The binder covers a patch of short helices and connecting loops on a carrier domain-containing protein from Methylobacteriaceae, where nonpolar side chains lie among glycines and serines. All structures and binding outcomes here are computational estimates, and none has been measured.

Target sequence: MELTDADRIEEYIAGFISKELGIPESDVDYDLNFGAFGLSSMSGMKLVGRLEEELQTKIKPSMLFENPTISKLAEAIAARGSTSNAA

Starting binder, a 94-residue minibinder: SEEDNAKKVDEEEKDEITILIIDALFAAQKVMEEVKDQKNELAKKLKKLYKQLVRFAVRALDSDDFDADDWSGFMKIIAKVAEVIAKIKEEAKQ

Backbone model:
Amino acid sequence: MELTDADRIEEYIAGFISKELGIPESDVDYDLNFGAFGLSSMSGMKLVGRLEEELQTKIKPSMLFENPTISKLAEAIAARGSTSNAA
Amino acid sequence: SEEDNAKKVDEEEKDEITILIIDALFAAQKVMEEVKDQKNELAKKLKKLYKQLVRFAVRALDSDDFDADDWSGFMKIIAKVAEVIAKIKEEAKQ
Repeated sequence: MELTDADRIEEYIAGFISKELGIPESDVDYDLNFGAFGLSSMSGMKLVGRLEEELQTKIKPSMLFENPTISKLAEAIAARGSTSNAA
Repeated sequence: SEEDNAKKVDEEEKDEITILIIDALFAAQKVMEEVKDQKNELAKKLKKLYKQLVRFAVRALDSDDFDADDWSGFMKIIAKVAEVIAKIKEEAKQ
């Protein structure tokens, strides 16, 4: 399974947040807004950069605001992932 | 306030502006979660201001037509969000 599947993207983002905040993945709420976790803006920018690297495509910081939860962001990215190999 | 350094400052300022925008949005989200079950006027005001903040932030980062008046309006929204957050935190300190 590839990182174009929403479930895989969710797990990737949850793992990032778990490491960044030092919390267990089981405590990561996929429907909680990113800021509500207590993520810093620098951590948000890191997440965007990590996703760009993993997906080999540009991820705008504005996606964090338009899709402010793990579930929403992963779904938005997955909808785009079918075209990432064409670029 | 010289314009001579505009190009170099423009690239560094853009990263700093993006960071400031994310800081404001994340701070608002955190407080909105803390007051999510409250129906008081400050909680309602924060939620309304947050919607405006997101709309401005997307335009500020993604559009080519975000002019000085738009920036002034955006900065006013950021200031109002900070003010409401401070009031919420002051009331929580009781």

Each mutant is made from, and compared with, the best binder so far, called the working design. Mutations are always in the binder, whose positions 15 to 33 lie on helix 1 and 50 to 62 on helix 2.

Problem. Binder I22 touches target S41, M45 and F65, and binder E33 touches target L32 and A36. Is binding predicted to improve with I to V at position 22 and E to D at position 33?

Solution. No, it is about the same, and the starting design stays. Both shorter side chains keep their partners, which suggests that modest trimming is tolerated.

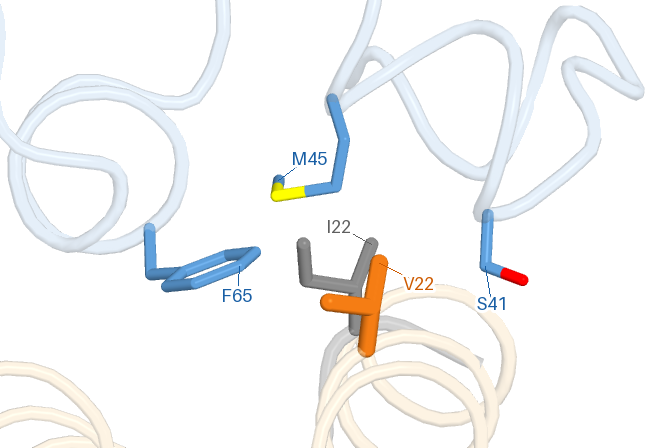
I to V at position 22, with the old side chain gray, the new one orange, and target S41, M45 and F65 blue. In every panel, a dashed line is a polar contact in that particular model; the text counts only contacts that most of the models share.

Problem. Binder T18 rests against target M45 and P61, and binder D62 hydrogen-bonds to target S62. Is a mutant with T to V at position 18 and D to W at position 62 a predicted downgrade?

Solution. Yes, a large one, with no reliable complex. Each mutation removes a polar group, and the bulky tryptophan may fit poorly where aspartate accepted a hydrogen bond.

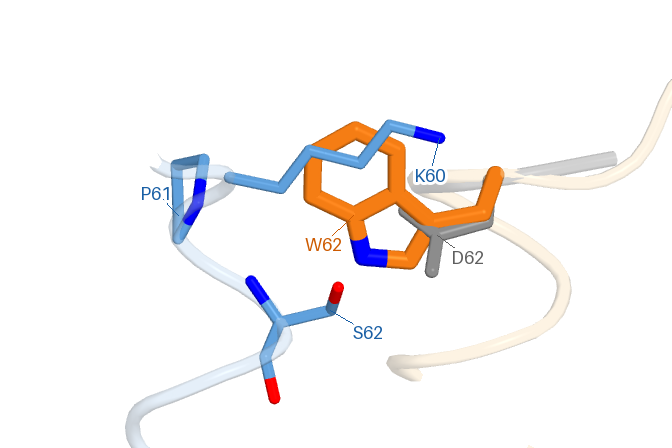
D to W at position 62, overlaid on the earlier pose near target K60, P61 and S62.

Problem. Binder L25 touches target F65, while binder F26 spans target F34, G35, L39, S40 and S41. How would predicted affinity compare with L to I at position 25 and F to I at position 26?

Solution. It is far lower, and the binder's placement becomes uncertain. Isoleucine probably cannot cover the surface that the flat ring does, though the two mutations are not separated.

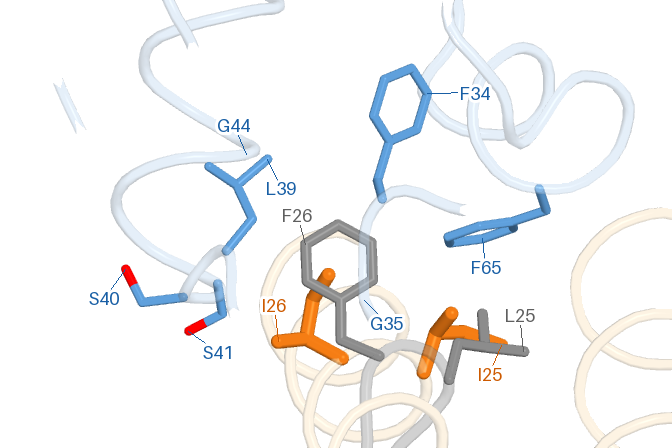
F to I at position 26 and L to I at position 25, near target F34, G35, L39 and F65.

Problem. Binder F26 covers target F34, G35 and L39 to S41, and binder D62 bonds to target S62. Is a mutant with F to Q at position 26 and D to N at position 62 worth pursuing?

Solution. No, it is predicted to bind far worse, without a dependable arrangement. Asparagine can still hydrogen-bond, so losing the ring seems the likelier cause.

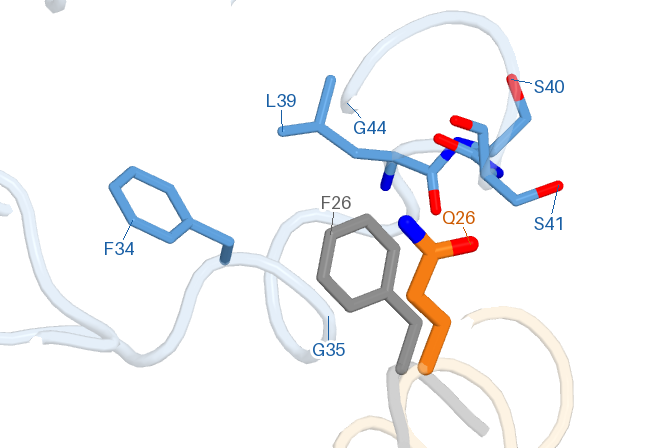
F to Q at position 26, overlaid on the earlier pose near target F34, G35 and L39.

Problem. Binder D15 has no steady partner, and binder L25 touches target F65. State how D to Y at position 15 and L to I at position 25 alter the predicted interaction.

Solution. It is greatly enhanced, and this mutant becomes the working design. Binder Y15 reaches target M45, I25 still meets target F65, and I19 gains target S41. An aromatic ring suits methionine's flexible, nonpolar side chain, but either mutation could supply the gain.

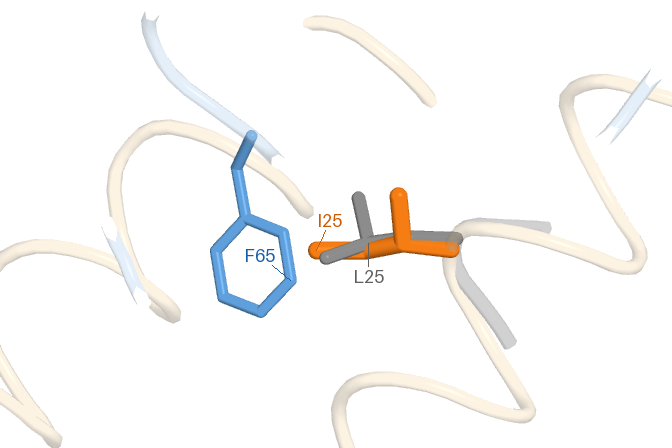
L to I at position 25, beside target F65.

Problem. Beside binder F26 and its broad patch, binder Q29 touches target N33 and G35 and hydrogen-bonds to the latter's backbone. Is binding predicted to improve with F to L at position 26 and Q to W at position 29?

Solution. No, it is far worse, and no convincing complex emerges. Leucine offers less surface, and tryptophan may be too large to reproduce the backbone bond.

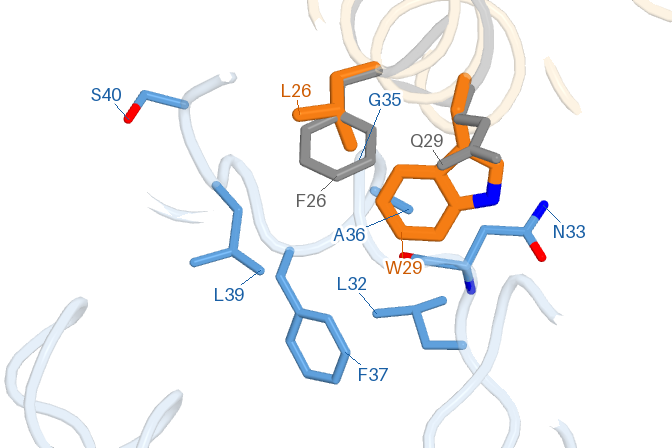
F to L at position 26 and Q to W at position 29, overlaid on the earlier pose near target N33, G35 and L39.

Problem. Binder I25 contacts target F65, and binder Q29 bonds to the backbone of target G35. Are I to H at position 25 and Q to T at position 29 a predicted downgrade?

Solution. Yes, a severe one, leaving the docking unresolved. Histidine brings polarity to a nonpolar contact, and threonine is probably too short to reach the backbone.

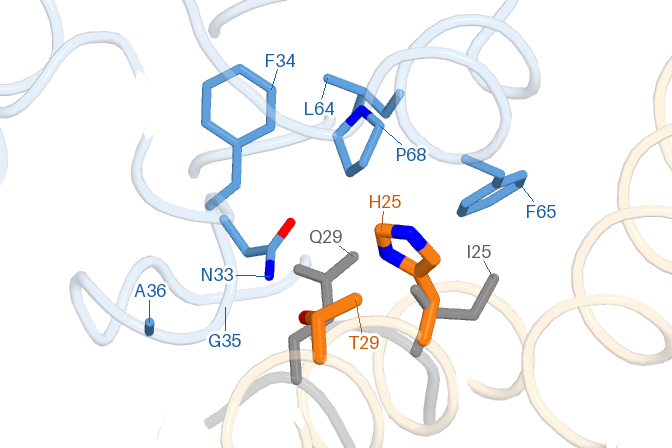
Q to T at position 29 and I to H at position 25, near target N33, G35 and F65.

Problem. Binder I19 touches target S41 and M42, while binder N40, in a loop, has no steady partner. How would predicted affinity compare with I to L at position 19 and N to T at position 40?

Solution. It is higher, and both mutations enter the working design. Binder L19 keeps those partners and adds target M45, while T40 makes no steady contact. Leucine's shape may suit the two methionines, though a loop effect cannot be excluded.

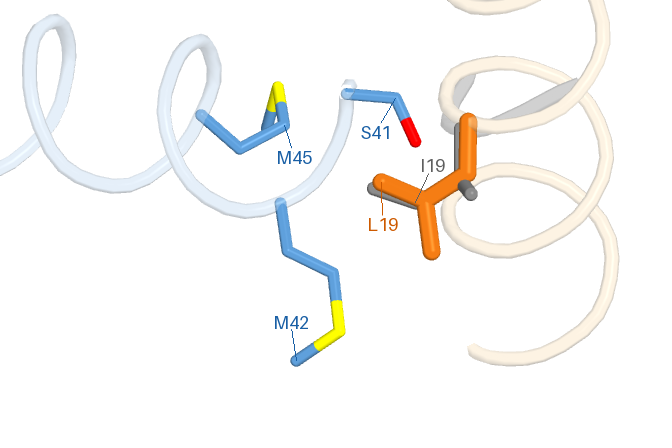
I to L at position 19, beside target S41, M42 and M45.

Problem. Binder L19 touches target S41, M42 and M45, and binder I25 touches target F65. Is a mutant with L to Q at position 19 and I to L at position 25 worth pursuing?

Solution. No, predicted binding is far worse. Binder Q19 retains only target M45, and L25 still meets target F65. A polar amide probably suits the methionines poorly, and undoing the earlier mutation at 25 may also cost something.

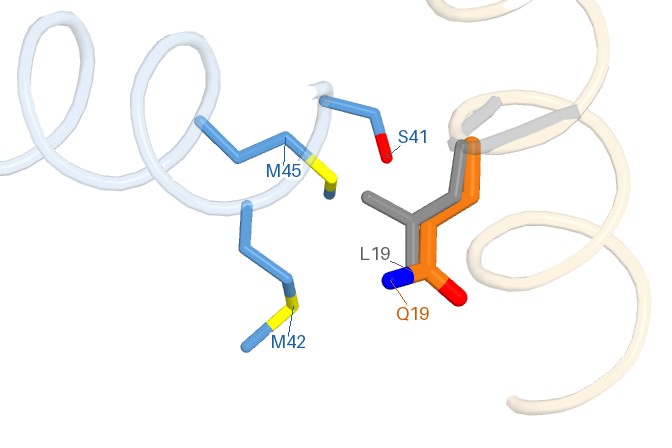
L to Q at position 19, beside target S41, M42 and M45.

Problem. Binder T18 meets target M45 and P61, and binder E33 meets target L32 and A36. State how T to L at position 18 and E to I at position 33 alter the predicted interaction.

Solution. It is greatly diminished. Both positions keep their partners, but binder L19 loses target M45. The larger L18 may crowd its neighbor, although the contacts explain little of so large a drop.

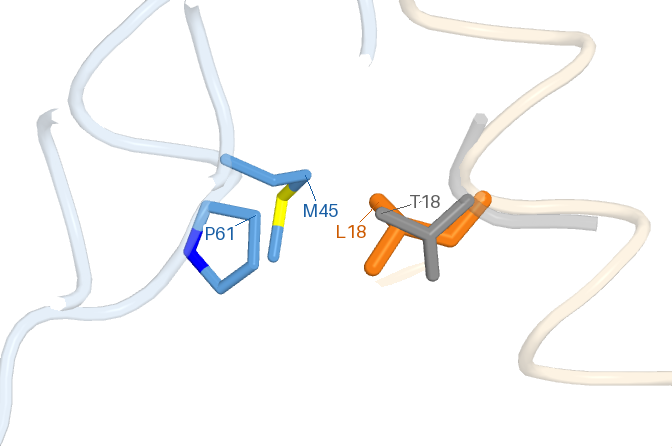
T to L at position 18, beside target M45 and P61.

Problem. Binder L19 lies against target S41, M42 and M45, and binder L61 against target S62 and F65. Is binding predicted to improve with L to E at position 19 and L to I at position 61?

Solution. No, it is worse. Binder E19 only grazes those three partners, while I61 touches target P61 and F65. A charge beside the methionines is the likely liability.

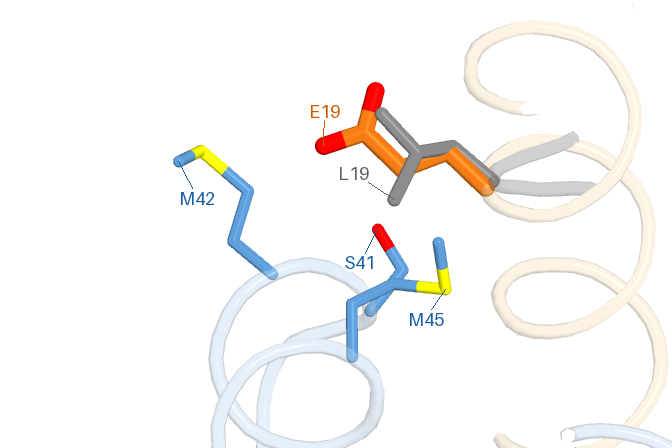
L to E at position 19, beside target S41, M42 and M45.

Problem. Binder I22 touches target S41, M45 and F65, sharing the last with binder I25. Are I to S at position 22 and I to T at position 25 a predicted downgrade?

Solution. Yes, a plain one. Both still touch target F65, but binder S22 loses target M45, and binder A57 loses target F65. Small polar side chains probably bury this nonpolar surface less well.

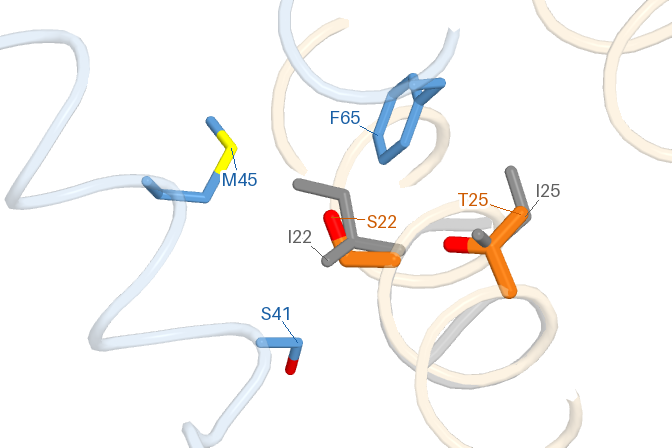
I to S at position 22 and I to T at position 25, near target S41, M45 and F65.

Problem. Binder K30 brushes target G35 and A36, and binder E33 touches target L32 and A36. How would predicted affinity compare with K to L at position 30 and E to A at position 33?

Solution. It is roughly unchanged, so the working design stays. Binder L30 settles against target A36, which A33 only skims. The changes may cancel, or this edge may contribute little.

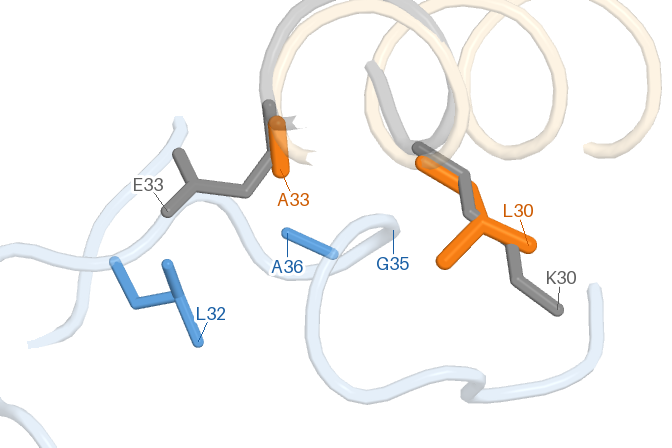
K to L at position 30 and E to A at position 33, near target L32, G35 and A36.

Problem. Binder I22 sits among target S41, M45 and F65, and binder E33 beside target L32 and A36. Is a mutant with I to Y at position 22 and E to I at position 33 worth pursuing?

Solution. No, it is predicted to bind far worse. Binder Y22 adds target G44, P61 and L64, hydrogen-bonding to the P61 backbone, while I33 keeps the old partners. Extra contacts need not mean a better fit: the ring may crowd the site. However, I33 now appears in two much poorer mutants and could be responsible.

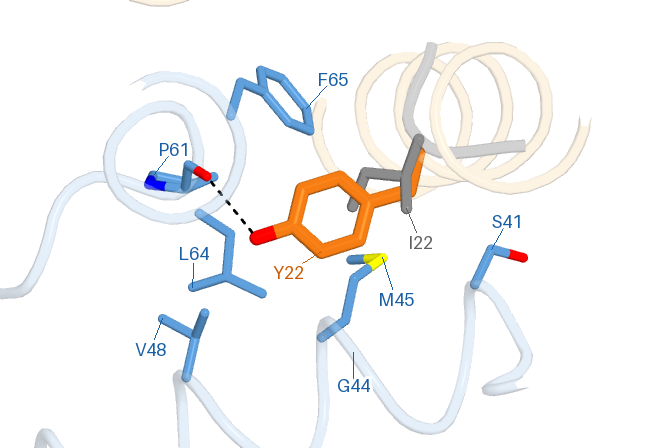
I to Y at position 22, among target S41, G44, M45, P61, L64 and F65.

Problem. Binder I25 rests on target F65, and binder Q29 bonds to the backbone of target G35. State how I to R at position 25 and Q to L at position 29 alter the predicted interaction.

Solution. It is sharply diminished, with no trustworthy placement. Arginine puts charge at a nonpolar contact, and leucine's side chain cannot hydrogen-bond. Either could explain the loss.

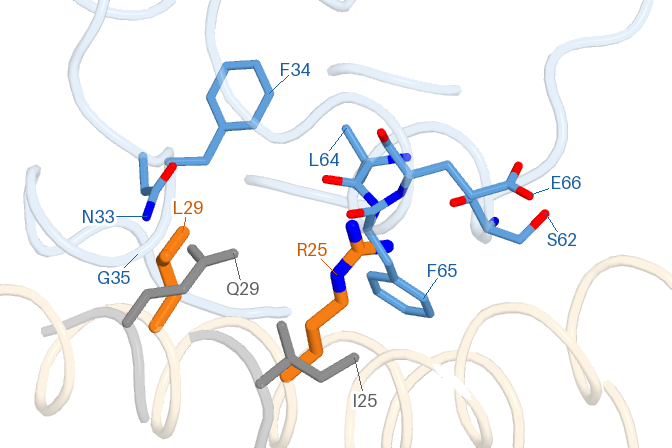
Q to L at position 29 and I to R at position 25, overlaid on the earlier pose near target N33, G35 and F65.

Problem. Binder F26 covers target F34, G35, L39 to S41 and now G44, and binder E33 touches target L32 and A36. Is binding predicted to improve with F to E at position 26 and E to K at position 33?

Solution. No, it is far worse, and the complex is poorly defined. Replacing the ring with a charge probably matters most, though the charge reversal at 33 may contribute.

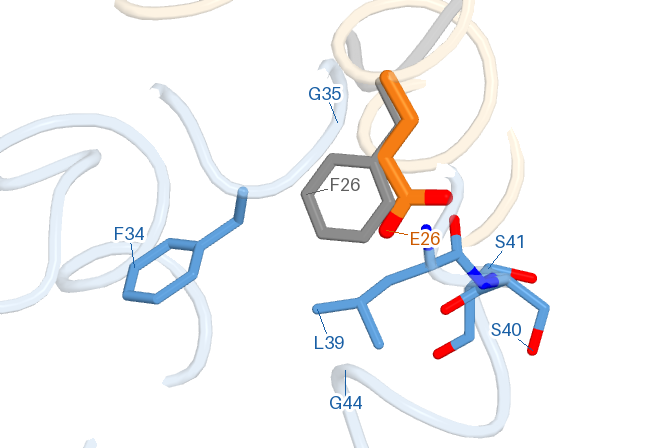
F to E at position 26, overlaid on the earlier pose near target F34, G35, L39 and G44.

Problem. Binder K30 lightly contacts target G35 and A36, and binder A57 touches target F65. Are K to Y at position 30 and A to I at position 57 a predicted downgrade?

Solution. Yes, a large one. Binder Y30 meets target A36, and I57 still meets target F65. The contacts reveal no clear cause, but isoleucine may overfill the space around that ring.

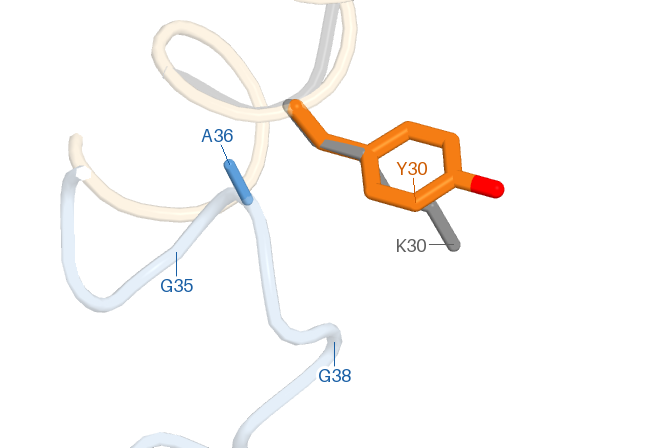
K to Y at position 30, near target G35, A36 and G38.

Problem. Binder F26 spans its patch around target G35, while binder D62 bonds to target S62, close to the like-charged target E66. How would predicted affinity compare with F to V at position 26 and D to G at position 62?

Solution. It is far lower, with no credible docking. Any relief from charge repulsion seems outweighed by losing the ring and the hydrogen bond, and glycine may loosen the helix.

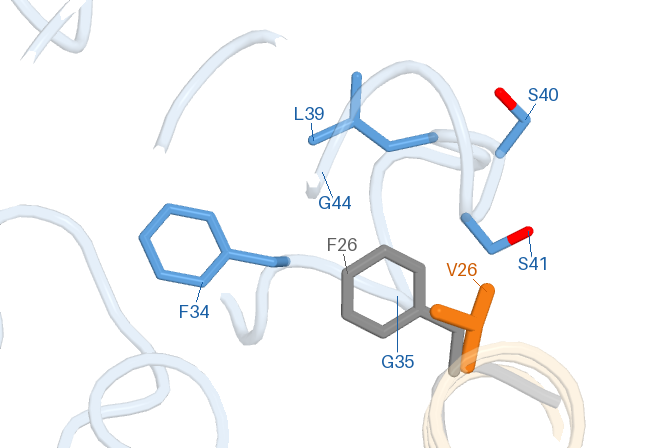
F to V at position 26, overlaid on the earlier pose near target F34, G35, L39 and G44.

Problem. Binder A57 touches target F65, and binder D62 hydrogen-bonds to target S62. Is a mutant with A to E at position 57 and D to E at position 62 worth pursuing?

Solution. No, predicted binding is far worse. Binder E57 meets target P61 and F65, and E62 trades the hydrogen bond for contact with target K60. Binder Y15 and L19 both lose target M45, suggesting that the longer, charged side chains shift the binder.

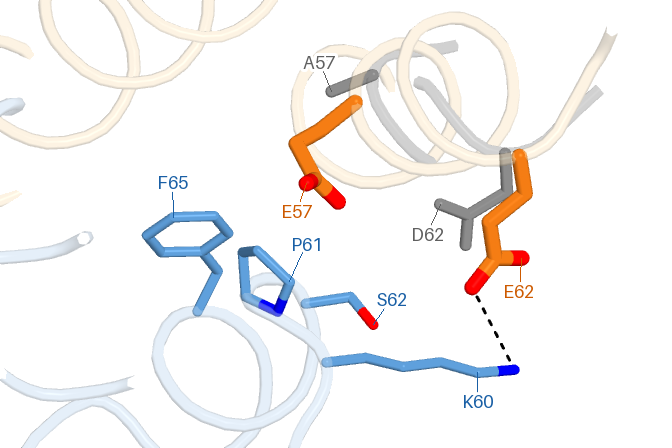
D to E at position 62 and A to E at position 57, with the old binder overlaid on the new pose near target K60, P61, S62 and F65.

The best design overall carries D to Y at position 15, I to L at position 19, L to I at position 25 and N to T at position 40. It is predicted to bind far better than the start, with a confidently modelled interface.

Final sequence: SEEDNAKKVDEEEKYEITLLIIDAIFAAQKVMEEVKDQKTELAKKLKKLYKQLVRFAVRALDSDDFDADDWSGFMKIIAKVAEVIAKIKEEAKQ

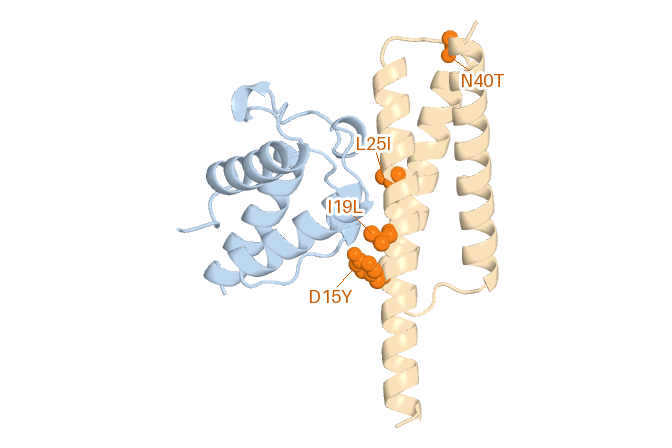
The whole final complex, with the target pale blue, the binder pale orange and the side chains that differ from the start as orange spheres.

Because mutations come in pairs, each position's preference remains an inference. The predictions favor nonpolar cover for target M42 and M45, from binder L19, helped at M45 by Y15, I22 and a small T18. Around target F65 they favor aliphatic side chains at binder positions 21, 22, 25 and 61, with a small alanine at 57. Binder F26 appears to anchor the patch around target G35, since every mutant lacking it loses a reliable complex. The same holds for binder Q29, which bonds to that glycine's backbone. Binder D23 and D62 supply hydrogen bonds to target S41 and S62, though position 23 is untested.

The edge at binder positions 30 and 33 tolerates some change without predicted gain. The predictions argue against polar or charged side chains at 19, 22 and 25, extra bulk at 18, 22 and 57, isoleucine at 33, and replacing binder F26, Q29 or D62.